Engineer: The target is an ArsR family transcriptional regulator from Pseudobdellovibrionaceae: MLAELVGSKTTEKCLIYLAGQGEAYPLEISKTFGISNTQVIRTLNKLEQADILVGQEVGRLRMYSLNSRWILAKELKAMLDKVLMMMPLEEQEKYFMKRKRPRKKNKVI

The starting antibody Fv, numbered sequentially along each chain, is: VH: EVQLVESGGGLVQPGGSLRLSCAASGFNIKAFVNHWVRQAPGKGLEWVASIDLYNGDTYYADSVKGRFTISADTSKNTAYLQMNSLRAEDTAVYYCARSFRYSRSRALPYWGQGTLVTVSS VL: DIQMTQSPSSLSASVGDRVTITCRASQSISDLLAWYQQKPGKAPKLLIYSASTLRSGVPSRFSGSRSGTDFTLTISSLQPEDFATYYCQQGYSNPLTFGQGTKVEIK

A model of the two together, with the target as the first chain:
């Protein structure tokens, strides 16, 4: 739904995932939606350059989150929350049940 | 495999206290709201309390407000219900349940097996 | 608080029968109603959410419908494993509230 408004499906998926999970590494989004890691990183960097996201270095990885200090942050979060609420349960289970963080190593392949 | 396991139920005297735990596995904890729902013997279901596991916001039924405290330890994927000033009418099976934070219907798709709390002299 | 009134409180039916259970909300709740099945000694199991959306893995003989504040759970052809108590639940506003339950007994 948002893809048409935001100009790409990858941008929509990045924003929705960050709203739902709070923060993410690019690989989490890539694996969740089946989008190349390179395309996800490009999209996240573009959103960070626009001040919509913030990135934080955590070891050799960059973790992204929605920028709460962005001028439209509250409005964006409200819109993303409504999109999340319109997802069927089965879709939410598909995308948000499992969490694959490289903290305790799952893997770095 | 998704699982919720309650523990901590038992027999307690009126005025006493009890702490219930709900250990979760297979969940991304911050995407969920944790609920406690109780069922008195032979009776229907009653919502008791909820905690948003992302931001820590809590909600209580009027029947337990001021006596019960819901909390969570997200590092342990565990939610708790501290029950104080217990009364006979608190006797019930207590279920842990979870919903997505973004559940529009606020339906409860995930339930534990329940733990029995008996408040009796 | 939103009261959920279920009827009937109990019923007996034969295998193969069409069973209808109703739930009325004391005010508008949109379509934000869920149906649960509970067997003795077990936790409730979510069957239907958003009034009419069947949860994945629930048999297609179960269906839900809405007319205003009246909601209906239908079992099109009752099976032996459908012996249970059924509850509706509104999710429109806190406190979340349940109907009193409908016990379905198989004859």
């Amino acid at each position: 739904m948002l893809a048409e408004l935001v100009g790409s499906k990858t941008t929509e998926k990045c924003l929705i995932y960050l709203a739902g999970q709070g923060e993410a590494y690019p690989l989490e989004i890539s694996k969740t939606f089946g989008i190349s890691n390179t395309q996800v990183i490009r999209t996240l960097n573009k959103l960070e350059q626009a001040d919509i996201l913030v990135g934080q270095e955590v070891g050799r990885l960059r973790m992204y989150s929605l920028n709460s200090r962005w001028i439209l942050a509250k409005e964006l979060k409200a819109m993303l929350d409504k999109v999340l609420m319109m997802m069927p349960l089965e879709e939410q289970e598909k995308y948000f049940m499992k969490r694959k963080r490289p903290r305790k190593k799952n893997k770095v392949i | 495999e998704v699982q919720l396991v309650e523990s901590g139920g038992g027999l307690v005297q009126p005025g006493g206290s009890l702490r219930l735990s709900c250990a979760a596995s297979g969940f991304n904890i911050k995407a969920f709201v944790n609920h406690w729902v109780r069922q008195a013997p032979g009776k229907g279901l009653e919502w008791v309390a909820s905690i948003d596991l992302y931001n820590g916001d809590t909600y209580y039924a009027d029947s337990v407000k001021g006596r019960f405290t819901i909390s969570a330890d997200t590092s342990k994927n565990t939610a708790y219900l501290q029950m104080n000033s217990l009364r006979a009418e608190d006797t019930a099976v207590y279920y842990c349940a979870r919903s997505f934070r973004y559940s529009r219907s606020r339906a409860l798709p995930y339930w534990g097996q329940g733990t029995l709390v008996t408040v009796s002299s | 608080d939103i009261q959920m009134t279920q009827s009937p409180s109990s019923l007996s039916a034969s295998v193969g029968d069409r069973v209808t259970i109703t739930c009325r909300a004391s005010q508008s709740i949109s379509d934000l109603l869920a149906w649960y099945q509970q067997k003795p000694g077990k936790a409730p199991k979510l069957l239907i959410y958003s009034a009419s959306t069947l949860r994945s893995g629930v048999p297609s003989r179960f269906s839900g419908s809405r007319s205003g504040t009246d909601f209906t759970l239908t079992i099109s052809s009752l099976q032996p494993e459908d012996f249970a108590t059924y509850y509706c639940q509104q999710g429109y506003s806190n406190p979340l509230t349940f109907g009193q339950g409908t016990k379905v007994e198989i004859k």

Analyst: All structures and outcomes here are computed predictions of the interface, not measurements.

Engineer: Light-chain Tyr49, a framework residue, packs against target Leu89 and hydrogen-bonds to its backbone and to Glu90. What does Tyr49Phe do?

Analyst: The design ranks far worse. No reliable pose emerges, so I can only infer that the hydroxyl helps in this setting.

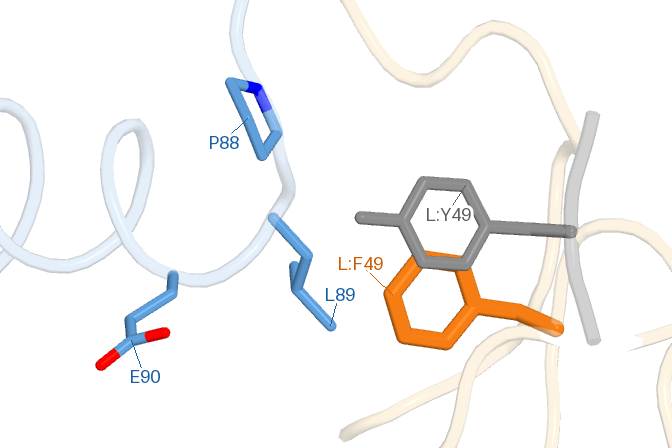
Light-chain Tyr49Phe near target Leu89 and Glu90, with the old side chain gray, the new one orange and target residues blue. The close-ups each come from a single predicted structure, whose polar contacts are dashed; the description keeps to bonds found in a majority of the models.

Engineer: And light-chain Tyr49Glu, replacing those same contacts?

Analyst: It is a much poorer predicted binder. Both contacts with target Leu89 survive, but the Glu90 bond goes, as does heavy-chain Tyr102's backbone bond to target Gln92. An acid beside Glu90 may be repelled.

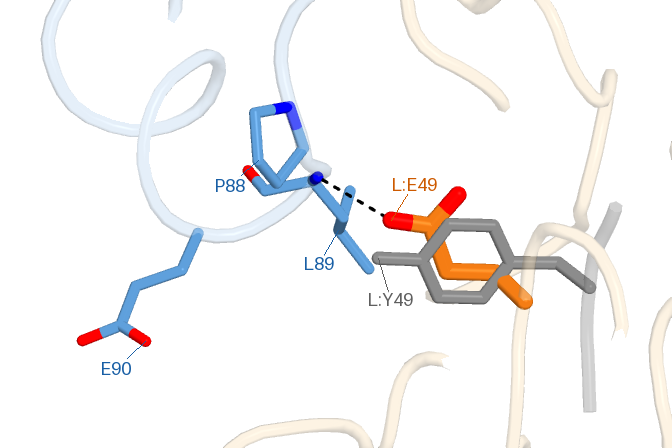
Light-chain Tyr49Glu near target Leu89 and Glu90.

Engineer: Heavy-chain Tyr110, in CDR-H3, hydrogen-bonds to target Glu93 and lies against it and Met97. How does Tyr110Arg fare?

Analyst: Far worse in the ranking. Arginine forms a salt bridge with Glu93 and keeps Met97, but the pose shifts and heavy-chain Phe100 leaves target Leu89 and Glu93. Charge pairing apparently cannot replace the ring's fit.

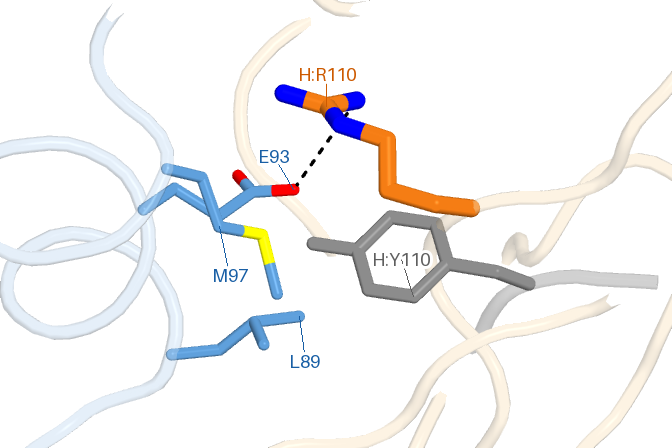
Heavy-chain Tyr110Arg near target Glu93 and Met97.

Engineer: What about Tyr49Ile, at the light-chain tyrosine touching target Leu89 and Glu90?

Analyst: That design ranks worse. Isoleucine still meets Leu89 but makes neither hydrogen bond, and light-chain Ser56 loses its backbone bond to Glu90. The lost polar contacts may be the cost.

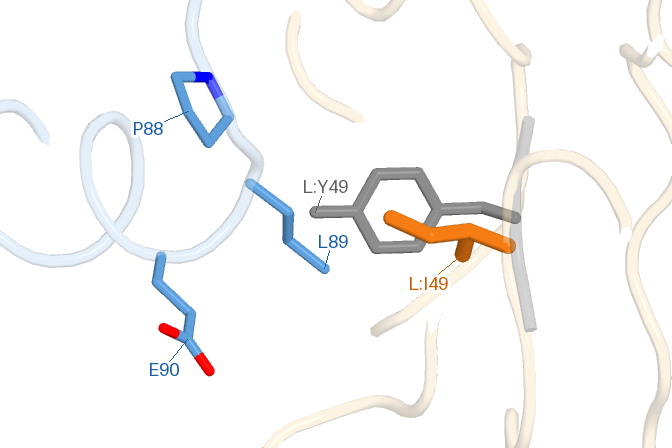
Light-chain Tyr49Ile near target Leu89 and Glu90.

Engineer: Suppose heavy-chain Tyr110Asp replaces the ring against target Glu93 and Met97.

Analyst: The result is a far poorer predicted binder, with no dependable pose. Plausibly, aspartate gives up the packing while bringing negative charge toward Glu93.

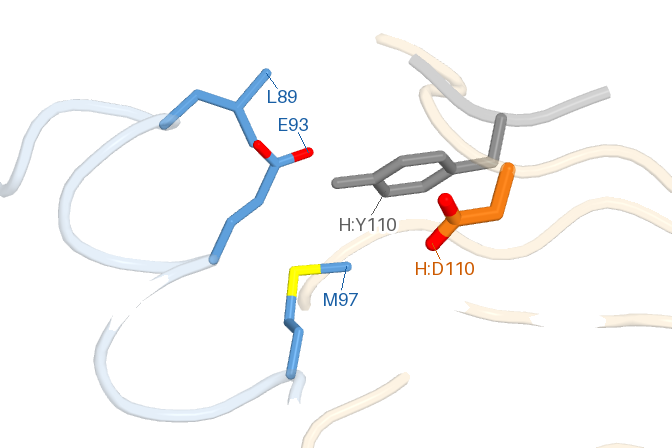
Heavy-chain Tyr110Asp near target Glu93 and Met97.

Engineer: Light-chain Tyr49Lys puts a positive charge where tyrosine touches target Leu89 and Glu90. What happens?

Analyst: It ranks much worse, and its placement is too uncertain to read contacts from. Perhaps a charge sits badly against Leu89, even with Glu90 nearby. The starting design remains the template.

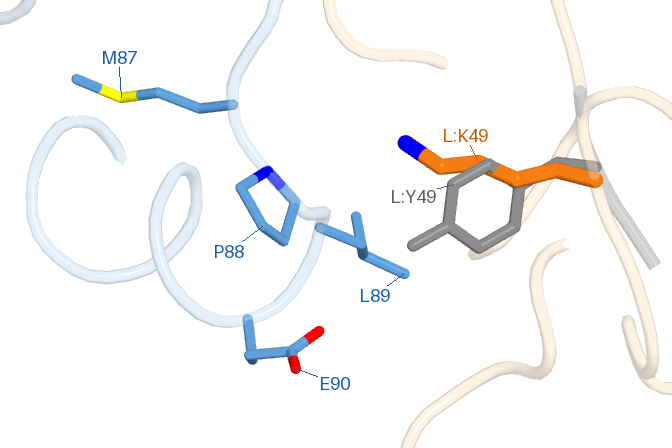
Light-chain Tyr49Lys near target Leu89 and Glu90.

Engineer: Heavy-chain Tyr102, in CDR-H3, packs against target Gly20, Asp81, Leu84 and Met85. It hydrogen-bonds to Lys77, Asp81 and the Ala19 backbone, and through its own backbone to Gln92. What about Tyr102Val?

Analyst: This is a better predicted binder and becomes the template. Valine keeps the packing on Asp81, Leu84 and Met85 and the Gln92 bond, so the side-chain hydrogen bonds look dispensable. Heavy-chain Asn28 loses its bond to target Gln21, but it and heavy-chain Phe32 reach target Phe96, while heavy-chain Lys30 forms a salt bridge with target Glu23. The gain may come from CDR-H1 settling differently.

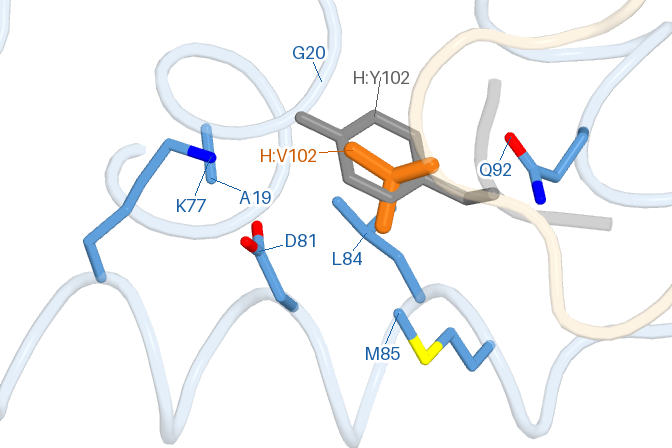
Heavy-chain Tyr102Val near target Asp81, Leu84, Met85 and Gln92.

Engineer: Light-chain Arg55, in CDR-L2, rests on target Leu89 and forms a salt bridge with Glu93. How does Arg55His compare?

Analyst: It ranks far worse. Histidine only grazes Leu89 and Glu90, and heavy-chain Arg101 loses a bond to the target's Gly20 backbone. Shorter and mostly neutral, histidine probably lacks the reach and charge to hold Glu93.

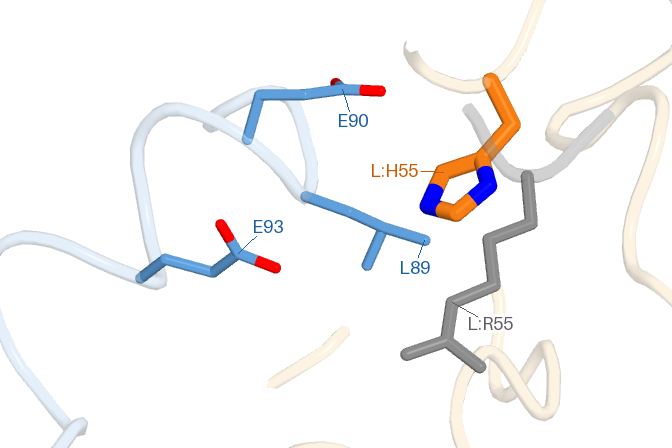
Light-chain Arg55His near target Leu89, Glu90 and Glu93.

Engineer: What does heavy-chain Tyr110Ser do at the contact with target Glu93 and Met97?

Analyst: It gives a poorer predicted binder. Serine loses Glu93 and hardly reaches Met97, while heavy-chain Phe27 moves off Met97 toward target Lys98. A hydroxyl on so short a side chain seems insufficient.

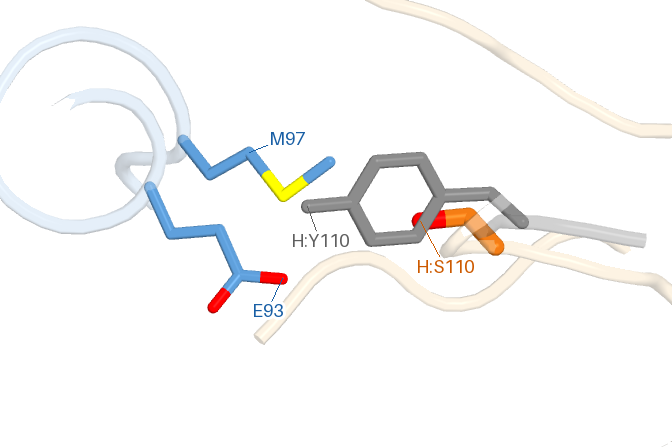
Heavy-chain Tyr110Ser near target Glu93 and Met97.

Engineer: Heavy-chain Ile29, in CDR-H1, has no persistent target contact. What comes of Ile29Gly?

Analyst: The design ranks better and is the new template, with Tyr102Val retained. Glycine merely brushes target Gln21, but the backbones of heavy-chain Asn28 and Lys30 now hydrogen-bond to that residue, although Asn28 stops packing on target Phe96. Glycine's flexibility probably lets the loop turn its backbone toward Gln21.

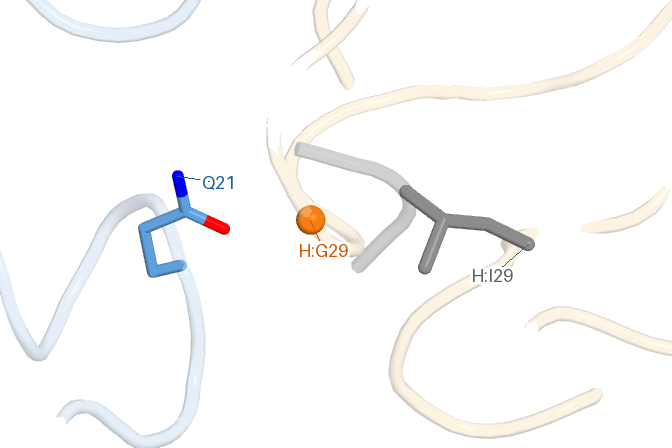
Heavy-chain Ile29Gly near target Gln21.

Engineer: Heavy-chain Val33, in the same loop, also lacks a lasting contact. And Val33Thr?

Analyst: The ranking is about the same, so the template stays. Threonine is similar in shape and likewise stays clear of the target.

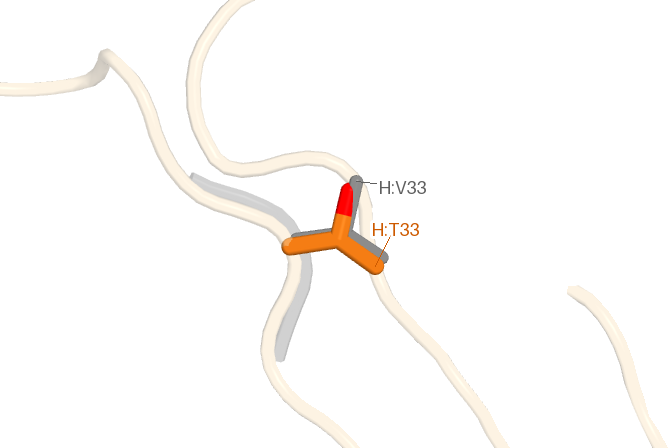
Heavy-chain Val33Thr, with no target residue close enough to draw.

Engineer: How about heavy-chain Tyr110Val, where the ring meets target Glu93 and Met97?

Analyst: That ranks worse. Valine keeps Met97 but loses Glu93, and light-chain Arg55 comes off target Leu89. Hydrophobic contact alone seems to do only part of tyrosine's job.

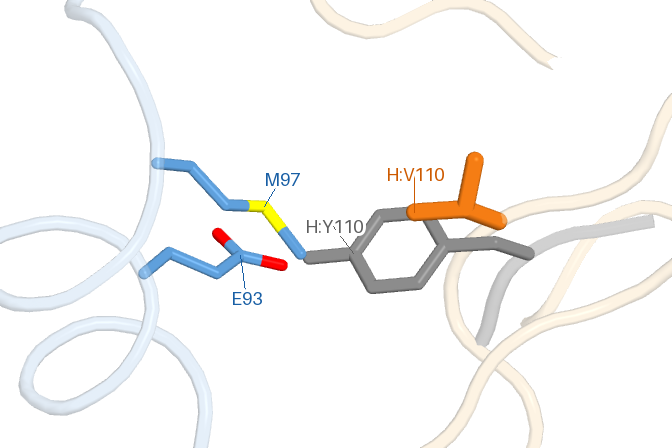
Heavy-chain Tyr110Val near target Glu93 and Met97.

Engineer: Heavy-chain Ala107, in CDR-H3, makes no steady contact. What does Ala107Pro change?

Analyst: Predicted binding is essentially unchanged, and the edit is not kept. Proline makes no regular contact either, and the loop apparently tolerates its rigidity.

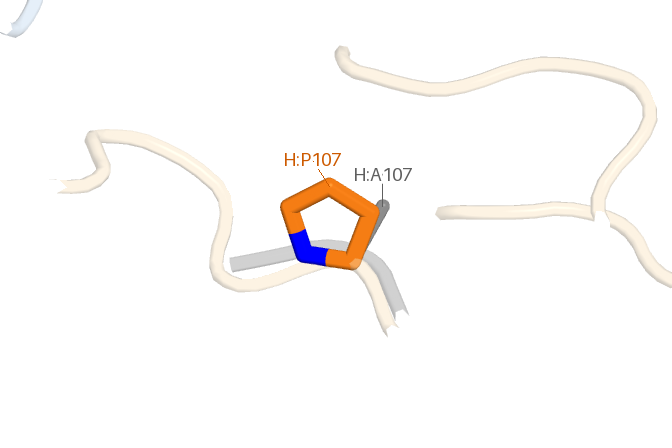
Heavy-chain Ala107Pro, with no target residue close enough to draw.

Engineer: Tyrosine still touches target Glu93 and Met97 in this template. How does heavy-chain Tyr110Arg do here?

Analyst: It is a poorer predicted binder. The Glu93 salt bridge and Met97 contact form again. Light-chain Arg55 gains a salt bridge with target Glu90 but leaves Leu89, and heavy-chain Asn28 loses a bond to target Tyr17. The ring may support its neighbors' contacts as well as its own.

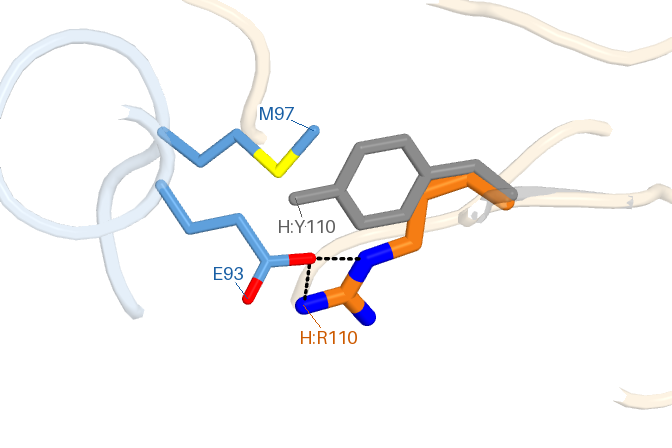
Heavy-chain Tyr110Arg near target Glu93 and Met97, with the old binder laid onto the new pose.

Engineer: Heavy-chain Phe27, in CDR-H1, leans on target Met97. What about Phe27His?

Analyst: The design ranks worse. Histidine lies against target Lys98 instead. Heavy-chain Gly26 loses its backbone bond to Lys98, and heavy-chain Asn28 its bonds to target Tyr17 and Gln21. Heavy-chain Arg101 gains a salt bridge with target Asp81, but the more polar ring probably anchors CDR-H1 less well.

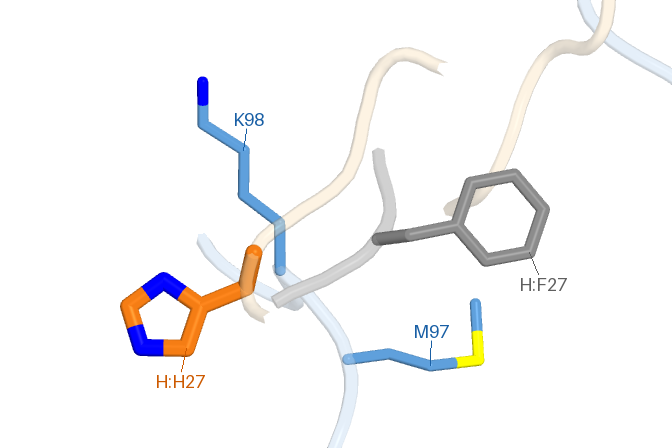
Heavy-chain Phe27His near target Met97 and Lys98.

Engineer: Light-chain Tyr49 now packs on target Leu89 and bonds to its backbone, with no bond to Glu90. How does Tyr49Leu fare?

Analyst: It ranks about level with the template, which stays. Leucine scarcely touches Leu89, so the contacts don't explain this tolerance. Tyrosine may matter less without its Glu90 bond, but both the template and the replacement differ from the earlier designs.

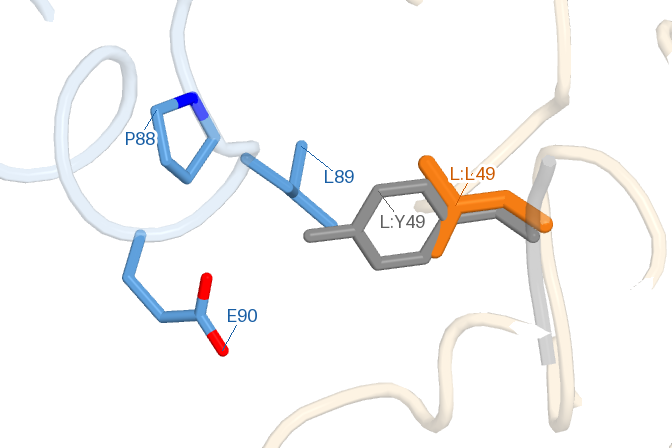
Light-chain Tyr49Leu near target Leu89 and Glu90.

Engineer: Heavy-chain Pro109, in CDR-H3, sits against target Leu89. What does Pro109Trp do?

Analyst: It makes a far poorer predicted binder. Tryptophan keeps Leu89 and adds packing and a hydrogen bond with target Glu93, yet heavy-chain Asn28 loses target Tyr17, Phe96 and Met97. The bulk, or the loss of proline's constraint, may disturb the wider fit.

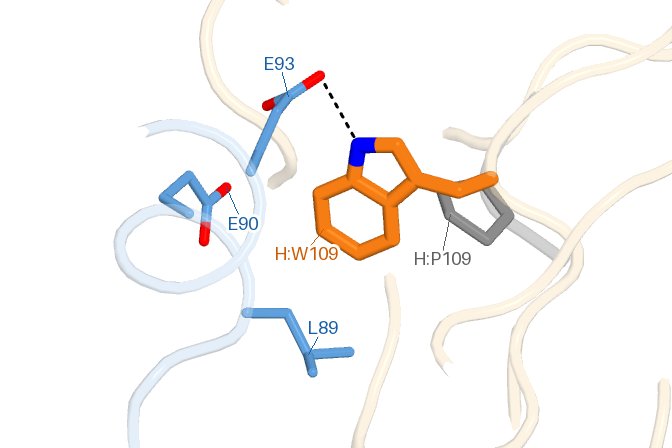
Heavy-chain Pro109Trp near target Leu89 and Glu93.

Engineer: Heavy-chain Val102 packs on target Asp81, Leu84 and Met85, with its backbone bonded to Gln92. And Val102Phe?

Analyst: The ranking barely moves, and valine stays. Phenylalanine keeps those contacts and adds target Gly20, while heavy-chain Lys30 loses its bonds to target Gln21 and Glu23. These changes may offset each other. Since a ring fits, tyrosine's drawback may be its hydroxyl, though the templates differ.

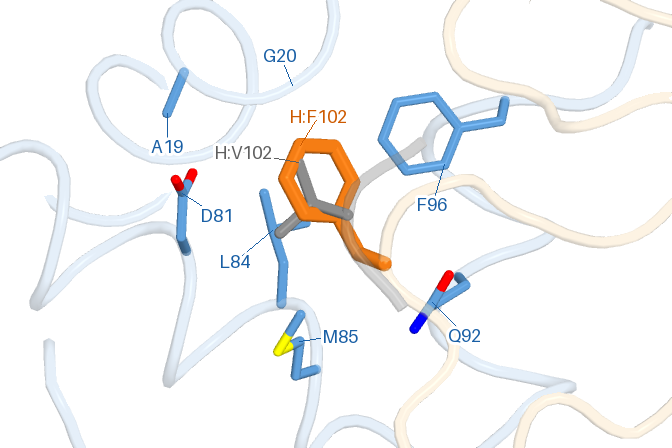
Heavy-chain Val102Phe near target Gly20, Asp81, Leu84 and Met85.

Engineer: Which design is best overall?

Analyst: The one carrying heavy-chain Ile29Gly/Tyr102Val, which ranks far better than the start and has a confidently predicted interface: VH: EVQLVESGGGLVQPGGSLRLSCAASGFNGKAFVNHWVRQAPGKGLEWVASIDLYNGDTYYADSVKGRFTISADTSKNTAYLQMNSLRAEDTAVYYCARSFRVSRSRALPYWGQGTLVTVSS VL: DIQMTQSPSSLSASVGDRVTITCRASQSISDLLAWYQQKPGKAPKLLIYSASTLRSGVPSRFSGSRSGTDFTLTISSLQPEDFATYYCQQGYSNPLTFGQGTKVEIK

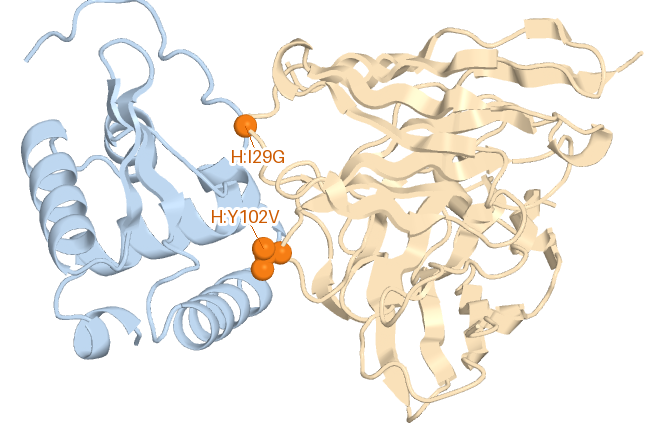
The final complex, with the target pale blue, the binder pale orange and the side chains that differ from the start as orange spheres.

Engineer: What does this target want from a binder?

Analyst: The predictions favor covering the target's stretch from Leu89 to Met97. That means heavy-chain Tyr110 for both packing and a hydrogen bond to target Glu93, light-chain Arg55 for the salt bridge, compact heavy-chain Pro109 on target Leu89, and nonpolar heavy-chain Phe27 on target Met97. Heavy-chain Phe100 spans this surface too, though no edit tests it. Tyrosine is the safest choice at light-chain 49, with leucine tolerated in the final template.

They also favor valine or phenylalanine at heavy-chain 102, against target Leu84 and Met85, and glycine at heavy-chain 29, which seems to let neighboring backbone groups bond to target Gln21.

They disfavor charge at light-chain 49, small or charged residues at heavy-chain 110, histidine at heavy-chain 27 or light-chain 55, and tryptophan at heavy-chain 109. An added salt bridge or hydrogen bond tends not to help predicted binding when contacts elsewhere are lost with it.